Antibody Fv variants against bacterial 5-hydroxyisourate hydrolase

Target, bacterial 5-hydroxyisourate hydrolase: MAGITTHVLDTDRGRPAAGVRIDFSVLDNGQWRLIKSVVTNADGRTDGPLLPADKAETGQYQLEFHVDQYFQSRPGTSEADIFIDNPVVRFAVFDAKQHYHVPMLCAPSSFTTYRGS

Starting Fv, numbered sequentially along each chain: VH: QVQLVQSGAEVKKPGSSVKVSCKASGYTFSLYSISWVRQAPGQGLEYLGIIDVLKDTTNYNEKFKGRVTITADKSTSTAYMELSSLRSEDTAVYYCARDGEVGVEGQGPLDVWGQGTMVTVSS VL: DVVMTQSPLSLPVTLGQPASISCRSSQSLRQYNLPDNLYWFQQRPGQSPRRLIYEGSNRDSGVPDRFSGSGSGTDFTLKISRVEAEDVGVYYCMQSFPSPYTFGQGTKLEIK

In silico complex, binder last:
Amino acid sequence: MAGITTHVLDTDRGRPAAGVRIDFSVLDNGQWRLIKSVVTNADGRTDGPLLPADKAETGQYQLEFHVDQYFQSRPGTSEADIFIDNPVVRFAVFDAKQHYHVPMLCAPSSFTTYRGS
Amino acid sequence: QVQLVQSGAEVKKPGSSVKVSCKASGYTFSLYSISWVRQAPGQGLEYLGIIDVLKDTTNYNEKFKGRVTITADKSTSTAYMELSSLRSEDTAVYYCARDGEVGVEGQGPLDVWGQGTMVTVSS
Amino acid sequence: DVVMTQSPLSLPVTLGQPASISCRSSQSLRQYNLPDNLYWFQQRPGQSPRRLIYEGSNRDSGVPDRFSGSGSGTDFTLKISRVEAEDVGVYYCMQSFPSPYTFGQGTKLEIK
């Protein structure tokens, strides 16, 4: 399975983060070209891959996760506890035939990302 | 259904300012962008600029930078375009349009348009 | 800024005949294996513009199948297989990357 995918989890509450805007870009001649601007569904996923297997190419990519807006709108969250701004994760695709899963595990004060499977 | 409804026609004198509103419904306004485009009588379409409502950031066509201000009010789901130092050549219909989810079928740049607002600048 | 050039600027057409509108960009609108950043709009007399084609060749919902978009890179075409009376209006192409958005000059389609 090839392509680029993501998943957003609210680790503060142990559940998927729905309603998170994700801006997905590729580095194009020194500038970030927006490929997708999507919002996570009820499962904290996008309704399809960010980049399907037949469209994946080698290159430099970035994901911007708008988790600040998500936590500000989440009931019972104090604005004073929101430390993390909107994380930007940049990564390289060296082999377009491989699958790249880039999850976002986030809380108001911390986040974790990695290449998953 | 996604809908953009603009404020009514305006008649302005040279040197004054105009502020056109664009009220959105049928989607989560705060997650997307609103663009502004104008059309002088008998002329083509001219892009003014865009606001990313979520980020509260703007990008203006350099032709209008310094005279145009685009803002949004999340609480009322309304975008605004203000044009200052009006001249007769600013007489045009002003449109707002939504930038939908980029890379999603049937969405993306300028996927839904408002009805337009006629601004007439005359002395 | 990317310059979008349309031809012809005036297009008289007999009812039921095909029409073709050309749009050329001053730089390629294609990068990688991604969709072209090219859009087509129709403006009927007295109306707001309406998007017909997104990403070079995809029809928007509710657009008749007599409309088709084709081309890639720098050269794009909008075709109407059989012109109908309601097709009268001005047609614009637009590019969406890089910033700012830029439109072609418009092509006025008329029934002769």
């Amino acid at each position: 399975m090839a392509g680029i995918t993501t998943h957003v989890l609210d680790t503060d509450r142990g559940r998927p983060a729905a309603g998170v805007r994700i801006d997905f870009s590729v580095l194009d001649n020194g500038q970030w070209r927006l490929i997708k601007s999507v919002v996570t569904n009820a499962d904290g996923r996008t309704d399809g891959p960010l980049l399907p297997a037949d469209k994946a190419e080698t290159g430099q990519y970035q994901l911007e996760f708008h988790v600040d807006q998500y936590f500000q709108s989440r009931p019972g969250t104090s604005e004073a506890d929101i430390f993390i701004d909107n994380p930007v994760v940049r990564f390289a695709v060296f082999d377009a035939k491989q699958h790249y899963h880039v999850p976002m595990l986030c809380a108001p004060s911390s986040f974790t990302t990695y290449r998953g499977s | 259904q996604v809908q953009l409804v603009q404020s009514g026609a305006e008649v302005k004198k040279p040197g004054s300012s105009v502020k056109v509103s664009c009220k959105a419904s049928g989607y989560t306004f705060s997650l997307y962008s609103i663009s502004w485009v104008r059309q002088a009588p008998g002329q083509g379409l001219e892009y003014l600029g865009i606001i990313d409502v979520l980020k509260d950031t703007t990008n203006y066509n350099e032709k209008f930078k310094g005279r145009v201000t685009i803002t949004a009010d999340k609480s009322t789901s309304t975008a605004y375009m203000e044009l200052s130092s009006l001249r007769s050549e600013d007489t045009a219909v002003y449109y707002c349009a939504r930038d939908g989810e980029v890379g999603v079928e049937g969405q993306g740049p300028l996927d839904v348009w408002g009805q337009g607002t006629m601004v007439t600048v005359s002395s | 800024d990317v310059v979008m050039t349309q031809s012809p600027l005036s297009l008289p057409v007999t009812l039921g005949q095909p029409a073709s509108i050309s749009c050329r960009s001053s730089q390629s609108l294609r990068q990688y294996n991604l969709p072209d950043n090219l859009y087509w709009f129709q403006q009927r007399p007295g109306q707001s513009p309406r998007r017909l084609i997104y990403e070079g060749s995809n029809r928007d919902s509710g657009v008749p199948d007599r409309f088709s978009g084709s081309g890639s890179g720098t050269d794009f075409t909008l075709k109407i297989s059989r012109v109908e009376a309601e097709d009268v209006g001005v047609y614009y192409c637009m590019q969406s990357f890089p910033s700012p958005y830029t439109f072609g000059q418009g092509t006025k389609l008329e029934i002769k």

Every structure and every effect on binding described here comes from computational prediction, and none is measured.

1. What happens when VH Tyr32 changes to Glu and VH Leu54 to Gln? Prediction: Computed binding goes down. In the starting design, Tyr32 only grazes target Val39, while Leu54 rests against target Arg21, His66 and Gln69. The variant cannot be placed reliably on the target. A more polar residue at 54 may weaken that packing, but either change could be responsible. The starting design remains the template, the best design so far and the base for the next step.

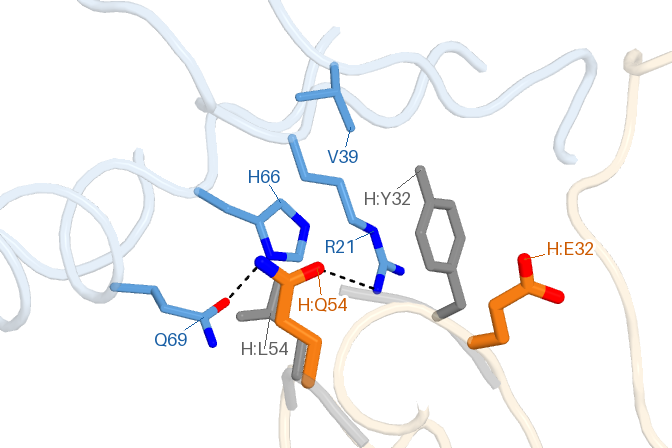
VH Tyr32 to Glu and Leu54 to Gln, with old side chains gray, new ones orange, and target Arg21, Val39, His66 and Gln69 blue. Dashes in these pictures mark polar contacts in a single prediction; only those that persist from model to model count as bonds in the text.

2. How does the Fv fare with VH Glu101 to Pro and VL Gln31 to Ile? Prediction: It ranks higher. Glu101 hardly reaches target Ser37, Val38 and Val39, whereas Pro lies against all three and target Arg21. In VL, Ile31 gives up a backbone hydrogen bond to target Arg33 but still packs there and also reaches target Asp28. Closer packing at either site could explain the gain. Both changes enter the template.

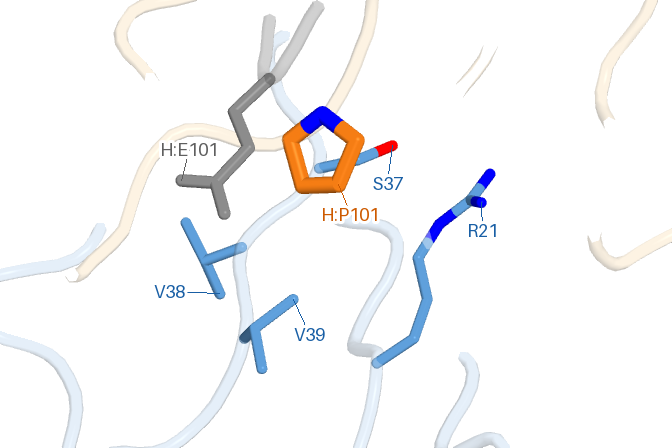
VH Glu101 to Pro, with target Arg21, Ser37, Val38 and Val39.

3. What does VH Lys55 to Glu do? Prediction: The change is predicted to diminish binding sharply. Although close to the positive target Arg21, Lys55 forms salt bridges with target Asp23 and Glu64 and leans on His66. No dependable pose emerges with Glu, but reversing the charge probably turns attraction to the two acids into repulsion. Lys55 stays.

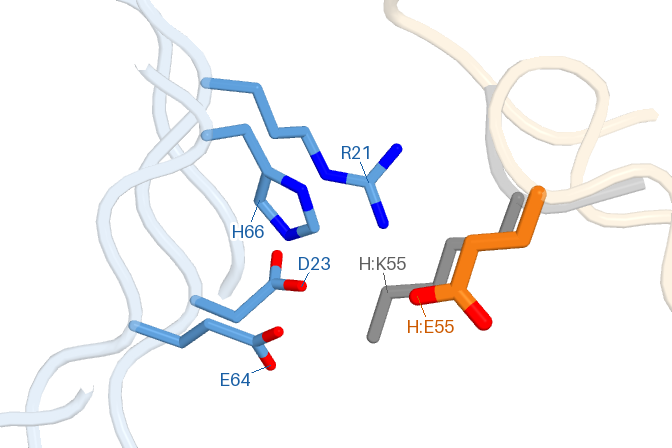
VH Lys55 to Glu, overlaid on the template's pose, with target Arg21, Asp23, Glu64 and His66.

4. What follows from VL Ile31 to Ala? Prediction: The variant is predicted to bind worse. Ala still touches target Arg33 but falls short of Asp28. Elsewhere, VH Pro101 loses target Val38 and Val39, and VH Asp52 comes near the like-charged target Asp23. These costs seem to outweigh new hydrogen bonds from VL Pro35 and Asn37 to target Arg33. The template keeps Ile31.

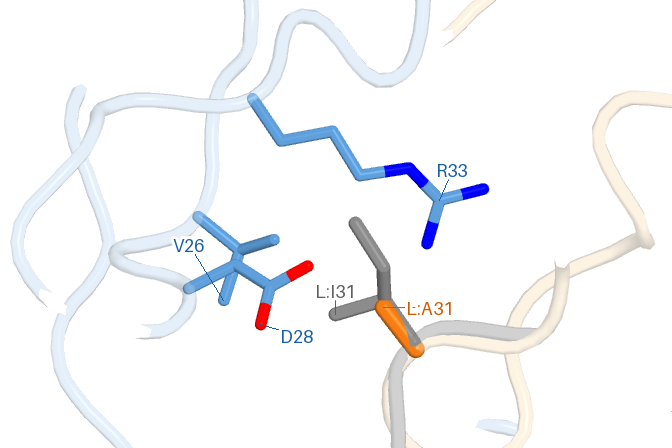
VL Ile31 to Ala, with target Val26, Asp28 and Arg33.

5. What if VH Leu31 changes to Lys and VL Tyr32 to Phe? Prediction: The pair ranks far lower and is set aside. Leu31 sits against target Val39 and hydrogen-bonds through its backbone to Arg21. Tyr32 contacts target Val26 and Glu57 and hydrogen-bonds to the backbone of Leu27. Lys would bring a positive charge near Arg21, and Phe lacks the hydroxyl, but the variant's pose is too uncertain to show which matters.

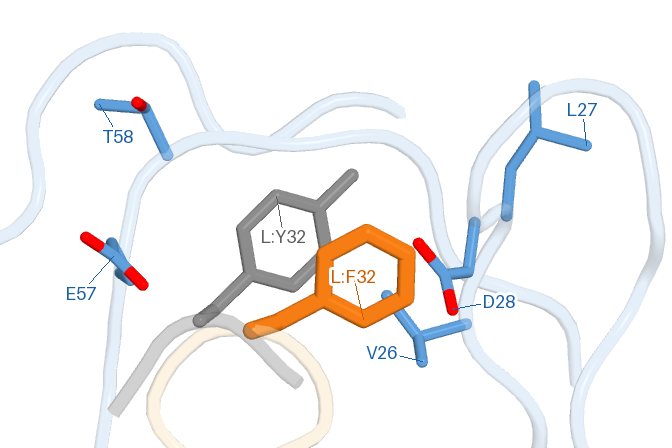
VL Tyr32 to Phe, overlaid on the template's pose, with target Val26, Leu27, Asp28 and Glu57.

6. What does VL Tyr32 to Phe do alone? Prediction: It is predicted to be neutral. The ring stays on target Val26 and trades Glu57 for Asp28. The hydrogen bond to target Leu27 disappears, as does one from the VL Asn33 backbone to target Glu57. The hydroxyl thus looks dispensable, which points to VH Lys31, alone or in combination, as the problem in step 5. The template is unchanged.

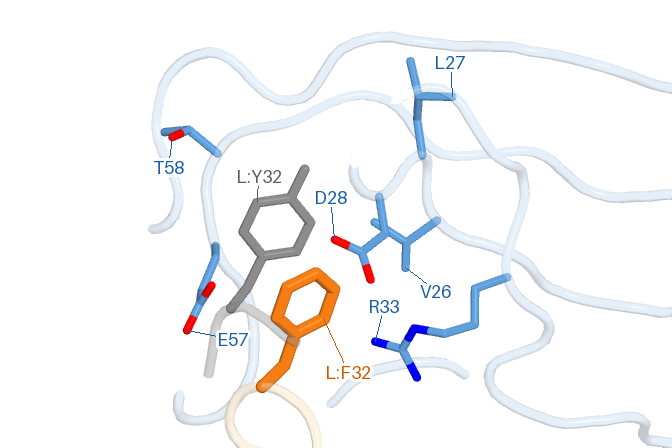
VL Tyr32 to Phe, with target Val26, Leu27, Asp28 and Glu57.

7. What is the effect of VL Asn37 to Trp with VL Pro98 to Glu? Prediction: Together they are predicted to boost binding. Asn37 only brushes target Arg33, and Pro98 has no lasting contact. Now Trp37 lies against that arginine, Glu98 forms a salt bridge with it, and the VL Phe97 backbone adds a hydrogen bond. An aromatic face and a carboxylate both suit arginine, apparently enough to offset VL Ile31 losing target Arg33 and VL Tyr32 losing target Val26 and Leu27. Both changes are carried forward.

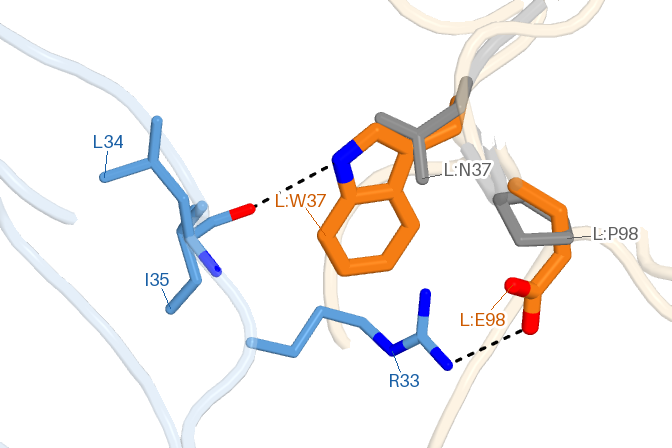
VL Asn37 to Trp and Pro98 to Glu, with target Arg33, Leu34 and Ile35.

8. How do VL Asn33 to Leu and VL Phe97 to Tyr compare with the template? Prediction: The combination ranks lower. Leu33 packs against target Lys55 and Glu57 but cannot make the hydrogen bond that Asn offers the backbone of target Asp54. Tyr97 meets target Arg33 just as Phe does. Meanwhile, VL Leu34 loses target Val26 and Leu51, and VH Val104 loses its backbone bond to target Asp47. The contacts suggest position 33 as the cause without isolating it. Neither change is kept.

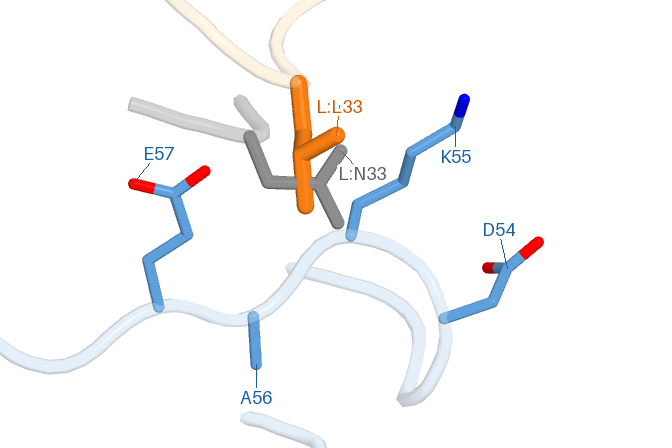
VL Asn33 to Leu, with target Asp54, Lys55, Ala56 and Glu57.

9. What comes of VH Leu31 to Tyr plus VH Lys55 to Ile? Prediction: Computed binding goes down steeply, and the template stands. With no trustworthy pose, the explanation rests on the old contacts. Ile cannot form the salt bridges to target Asp23 and Glu64, a loss consistent with step 3. The larger Tyr may also fit poorly beside target Arg21 and Val39.

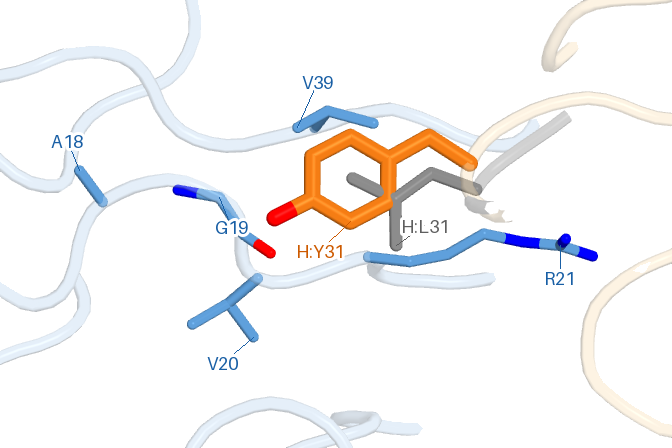
VH Leu31 to Tyr, overlaid on the template's pose, with target Gly19, Arg21 and Val39.

10. What about VH Leu31 to Ile with VL Trp37 to Leu? Prediction: The pair is predicted to be deleterious. VH Ile31 preserves the contacts with target Arg21 and Val39 and also touches Gln69. VL Leu37, however, has no stable hold on the target, and VL Glu98 loses its salt bridge to target Arg33. VL Ile31 and Tyr32 recover earlier contacts, but the missing ring and bridge likely count for more. Both changes are dropped.

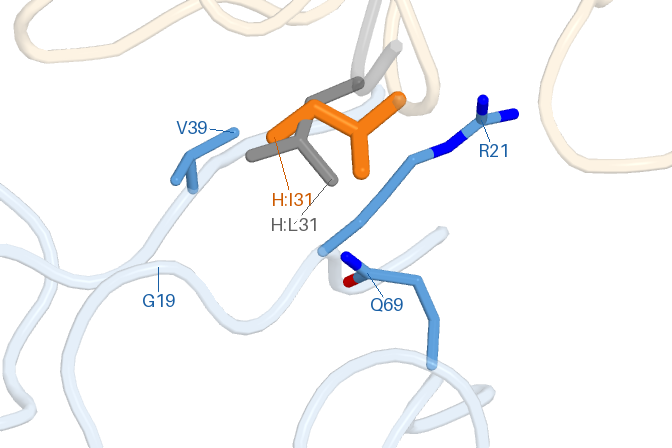
VH Leu31 to Ile, with target Gly19, Arg21, Val39 and Gln69.

11. How does the design respond to VH Gly103 to Arg? Prediction: It ranks about the same. Gly103 makes only faint contact with target Asp47, while Arg hydrogen-bonds to the backbone of target Thr40 and rests on Asn41. Neighbouring VH Val104 loses its backbone bond to target Asp47, so gain and loss may cancel. Gly103 remains.

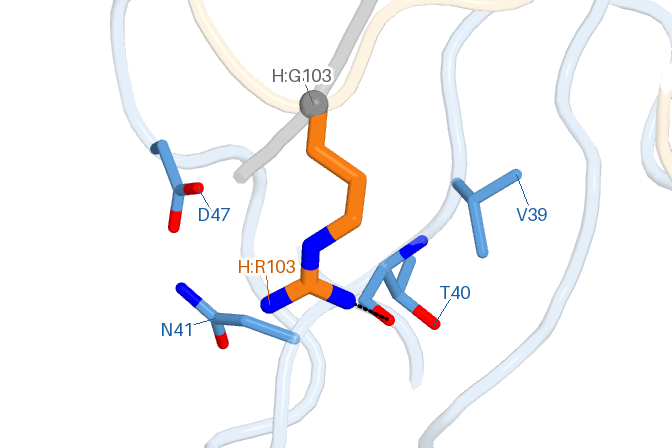
VH Gly103 to Arg, with target Val39, Thr40, Asn41 and Asp47.

12. What results from VL Phe97 to Asp? Prediction: This Fv is predicted to bind worse. Asp keeps the backbone hydrogen bond to target Arg33 and replaces ring packing with a salt bridge. Yet VL Glu98 loses its own bridge to that arginine, and VL Leu34 loses target Val26. Despite added contacts from VL Ile31 and Asn33, the change seems to sacrifice an aromatic contact merely to move a salt bridge. The template retains Phe97.

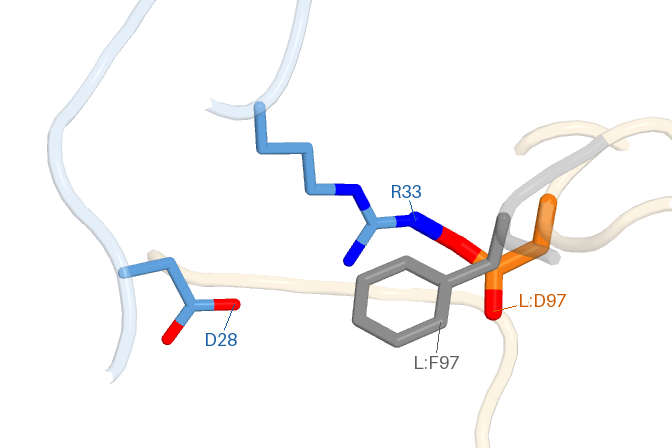
VL Phe97 to Asp, with target Asp28 and Arg33.

13. Where do VL Tyr32 to Gly and VL Leu34 to Trp leave the design? Prediction: Computed binding is about level. Gly gives up most of the tyrosine's contact with target Glu57. Leu34 packs against target Val26, Ile35 and Leu51; Trp leaves Val26, keeps the other two and adds target Phe24, Lys36 and Pro52. Hydrogen bonds from VL Asn33 to target Asp54 and VH Val104 to target Asp47 are lost, perhaps offsetting the wider packing. The pair is not adopted.

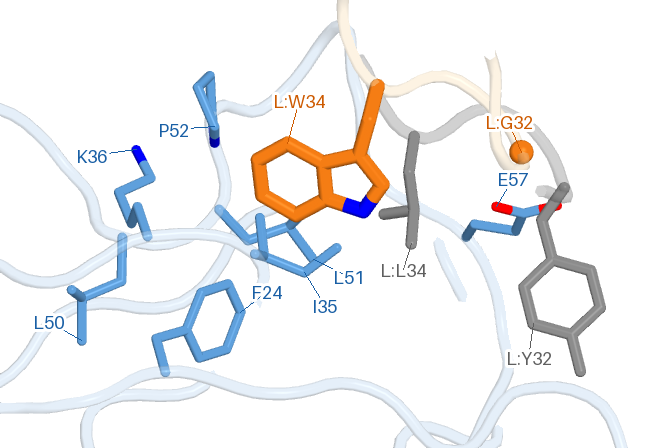
VL Tyr32 to Gly and Leu34 to Trp, with target Phe24, Ile35, Lys36, Leu51, Pro52 and Glu57.

14. What does VL Tyr32 to Gly do alone? Prediction: Computed binding goes up. Gly scarcely touches target Glu57, where Tyr packs, so the gain appears to come from its neighbours. VL Asn33 adds hydrogen bonds to the backbone of target Ala56 and, through its own backbone, to Glu57, which VL Leu34 now also contacts. Glycine may let the loop settle closer. The comparison also suggests that Trp34 cancels this benefit in step 13. Gly32 joins the template.

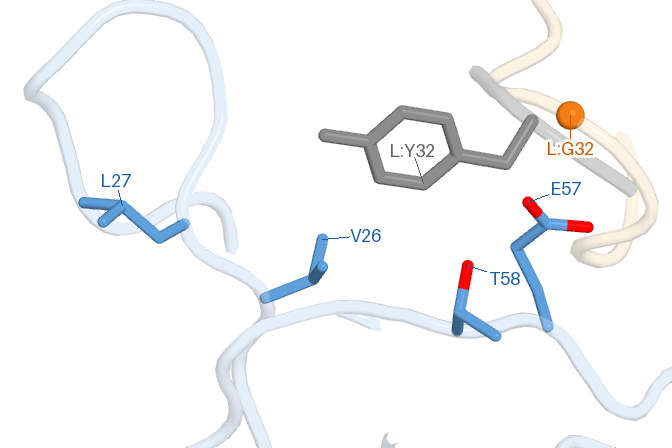
VL Tyr32 to Gly, with target Val26, Leu27, Glu57 and Thr58.

15. What happens with VH Val104 to Leu? Prediction: The change is predicted to be neutral. Val rests on target Asn41 and hydrogen-bonds through its backbone to Asp47, whereas Leu lies against target Val39 instead. The two arrangements seem to be of similar worth, and Val104 stays.

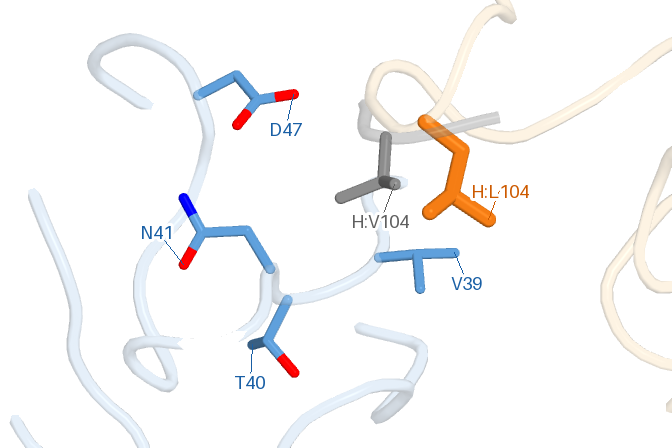
VH Val104 to Leu, with target Val39, Thr40, Asn41 and Asp47.

16. How do VH Pro101 to Glu and VL Leu34 to Phe fare together? Prediction: They are predicted to diminish binding. Glu101 still lies along target Ser37 to Val39 and hydrogen-bonds to the Val39 backbone, but loses Arg21. Phe34 keeps target Val26, Ile35 and Leu51 and swaps Glu57 for Tyr61. Although VH Val102 gains packing, VH Leu31 loses target Gln69, and VL Asn33 loses its bonds to target Asp54 and Ala56. Those losses may explain the result, but neither change is isolated. The template stays as it is.

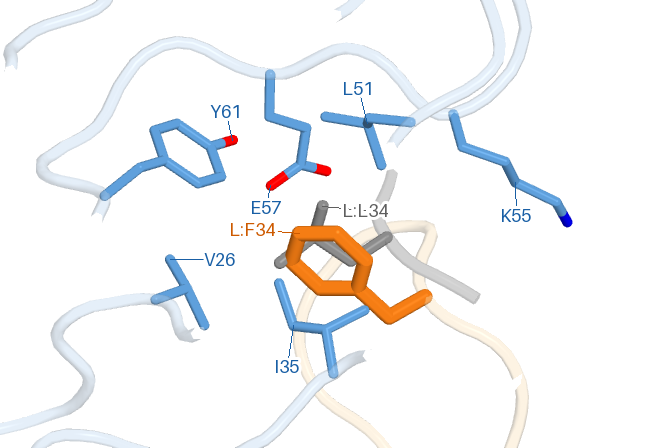
VL Leu34 to Phe, with target Val26, Ile35, Leu51, Glu57 and Tyr61.

The best design overall is the template from step 14, which has a confidently modelled interface and is predicted to bind far better than the start. It carries VH Glu101 to Pro, together with VL Gln31 to Ile, Tyr32 to Gly, Asn37 to Trp and Pro98 to Glu.

Final Fv: VH: QVQLVQSGAEVKKPGSSVKVSCKASGYTFSLYSISWVRQAPGQGLEYLGIIDVLKDTTNYNEKFKGRVTITADKSTSTAYMELSSLRSEDTAVYYCARDGPVGVEGQGPLDVWGQGTMVTVSS VL: DVVMTQSPLSLPVTLGQPASISCRSSQSLRIGNLPDWLYWFQQRPGQSPRRLIYEGSNRDSGVPDRFSGSGSGTDFTLKISRVEAEDVGVYYCMQSFESPYTFGQGTKLEIK

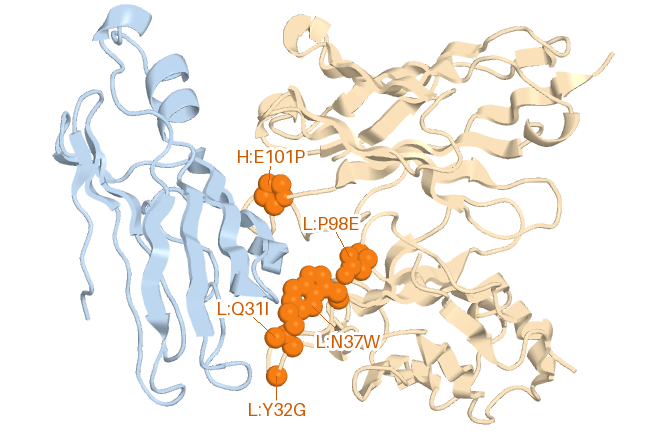
The whole final complex, with the target pale blue, the binder pale orange and the side chains that differ from the start as orange spheres.

What does this target want from a binder? In VH, the predictions favor matched charges: Lys55 facing target Asp23 and Glu64, and Asp52, never varied here, facing target Arg21. Nonpolar Leu31, Leu54 and Pro101 supply the packing around target Arg21 and Val39, while Val102 pairs backbone to backbone with target Ser37. VH positions 103 and 104 tolerate the changes tried.

In VL, the predictions favor surrounding target Arg33 with aromatic rings at 37 and 97 and an acid at 98. They also favor an Ile31 long enough to reach target Asp28, a small Gly32, a polar Asn33 that hydrogen-bonds to the target loop from Asp54 to Glu57, and a medium-sized Leu34 on the hydrophobic patch of target Val26, Ile35 and Leu51.

The largest predicted losses come in variants that replace VH Lys55 or put Lys at VH 31, so these are the first things to avoid. Variants that shorten VL Ile31 or remove either ring beside target Arg33 also rank lower. A new contact tends to bring no predicted benefit when it costs a neighbour its hydrogen bond or salt bridge.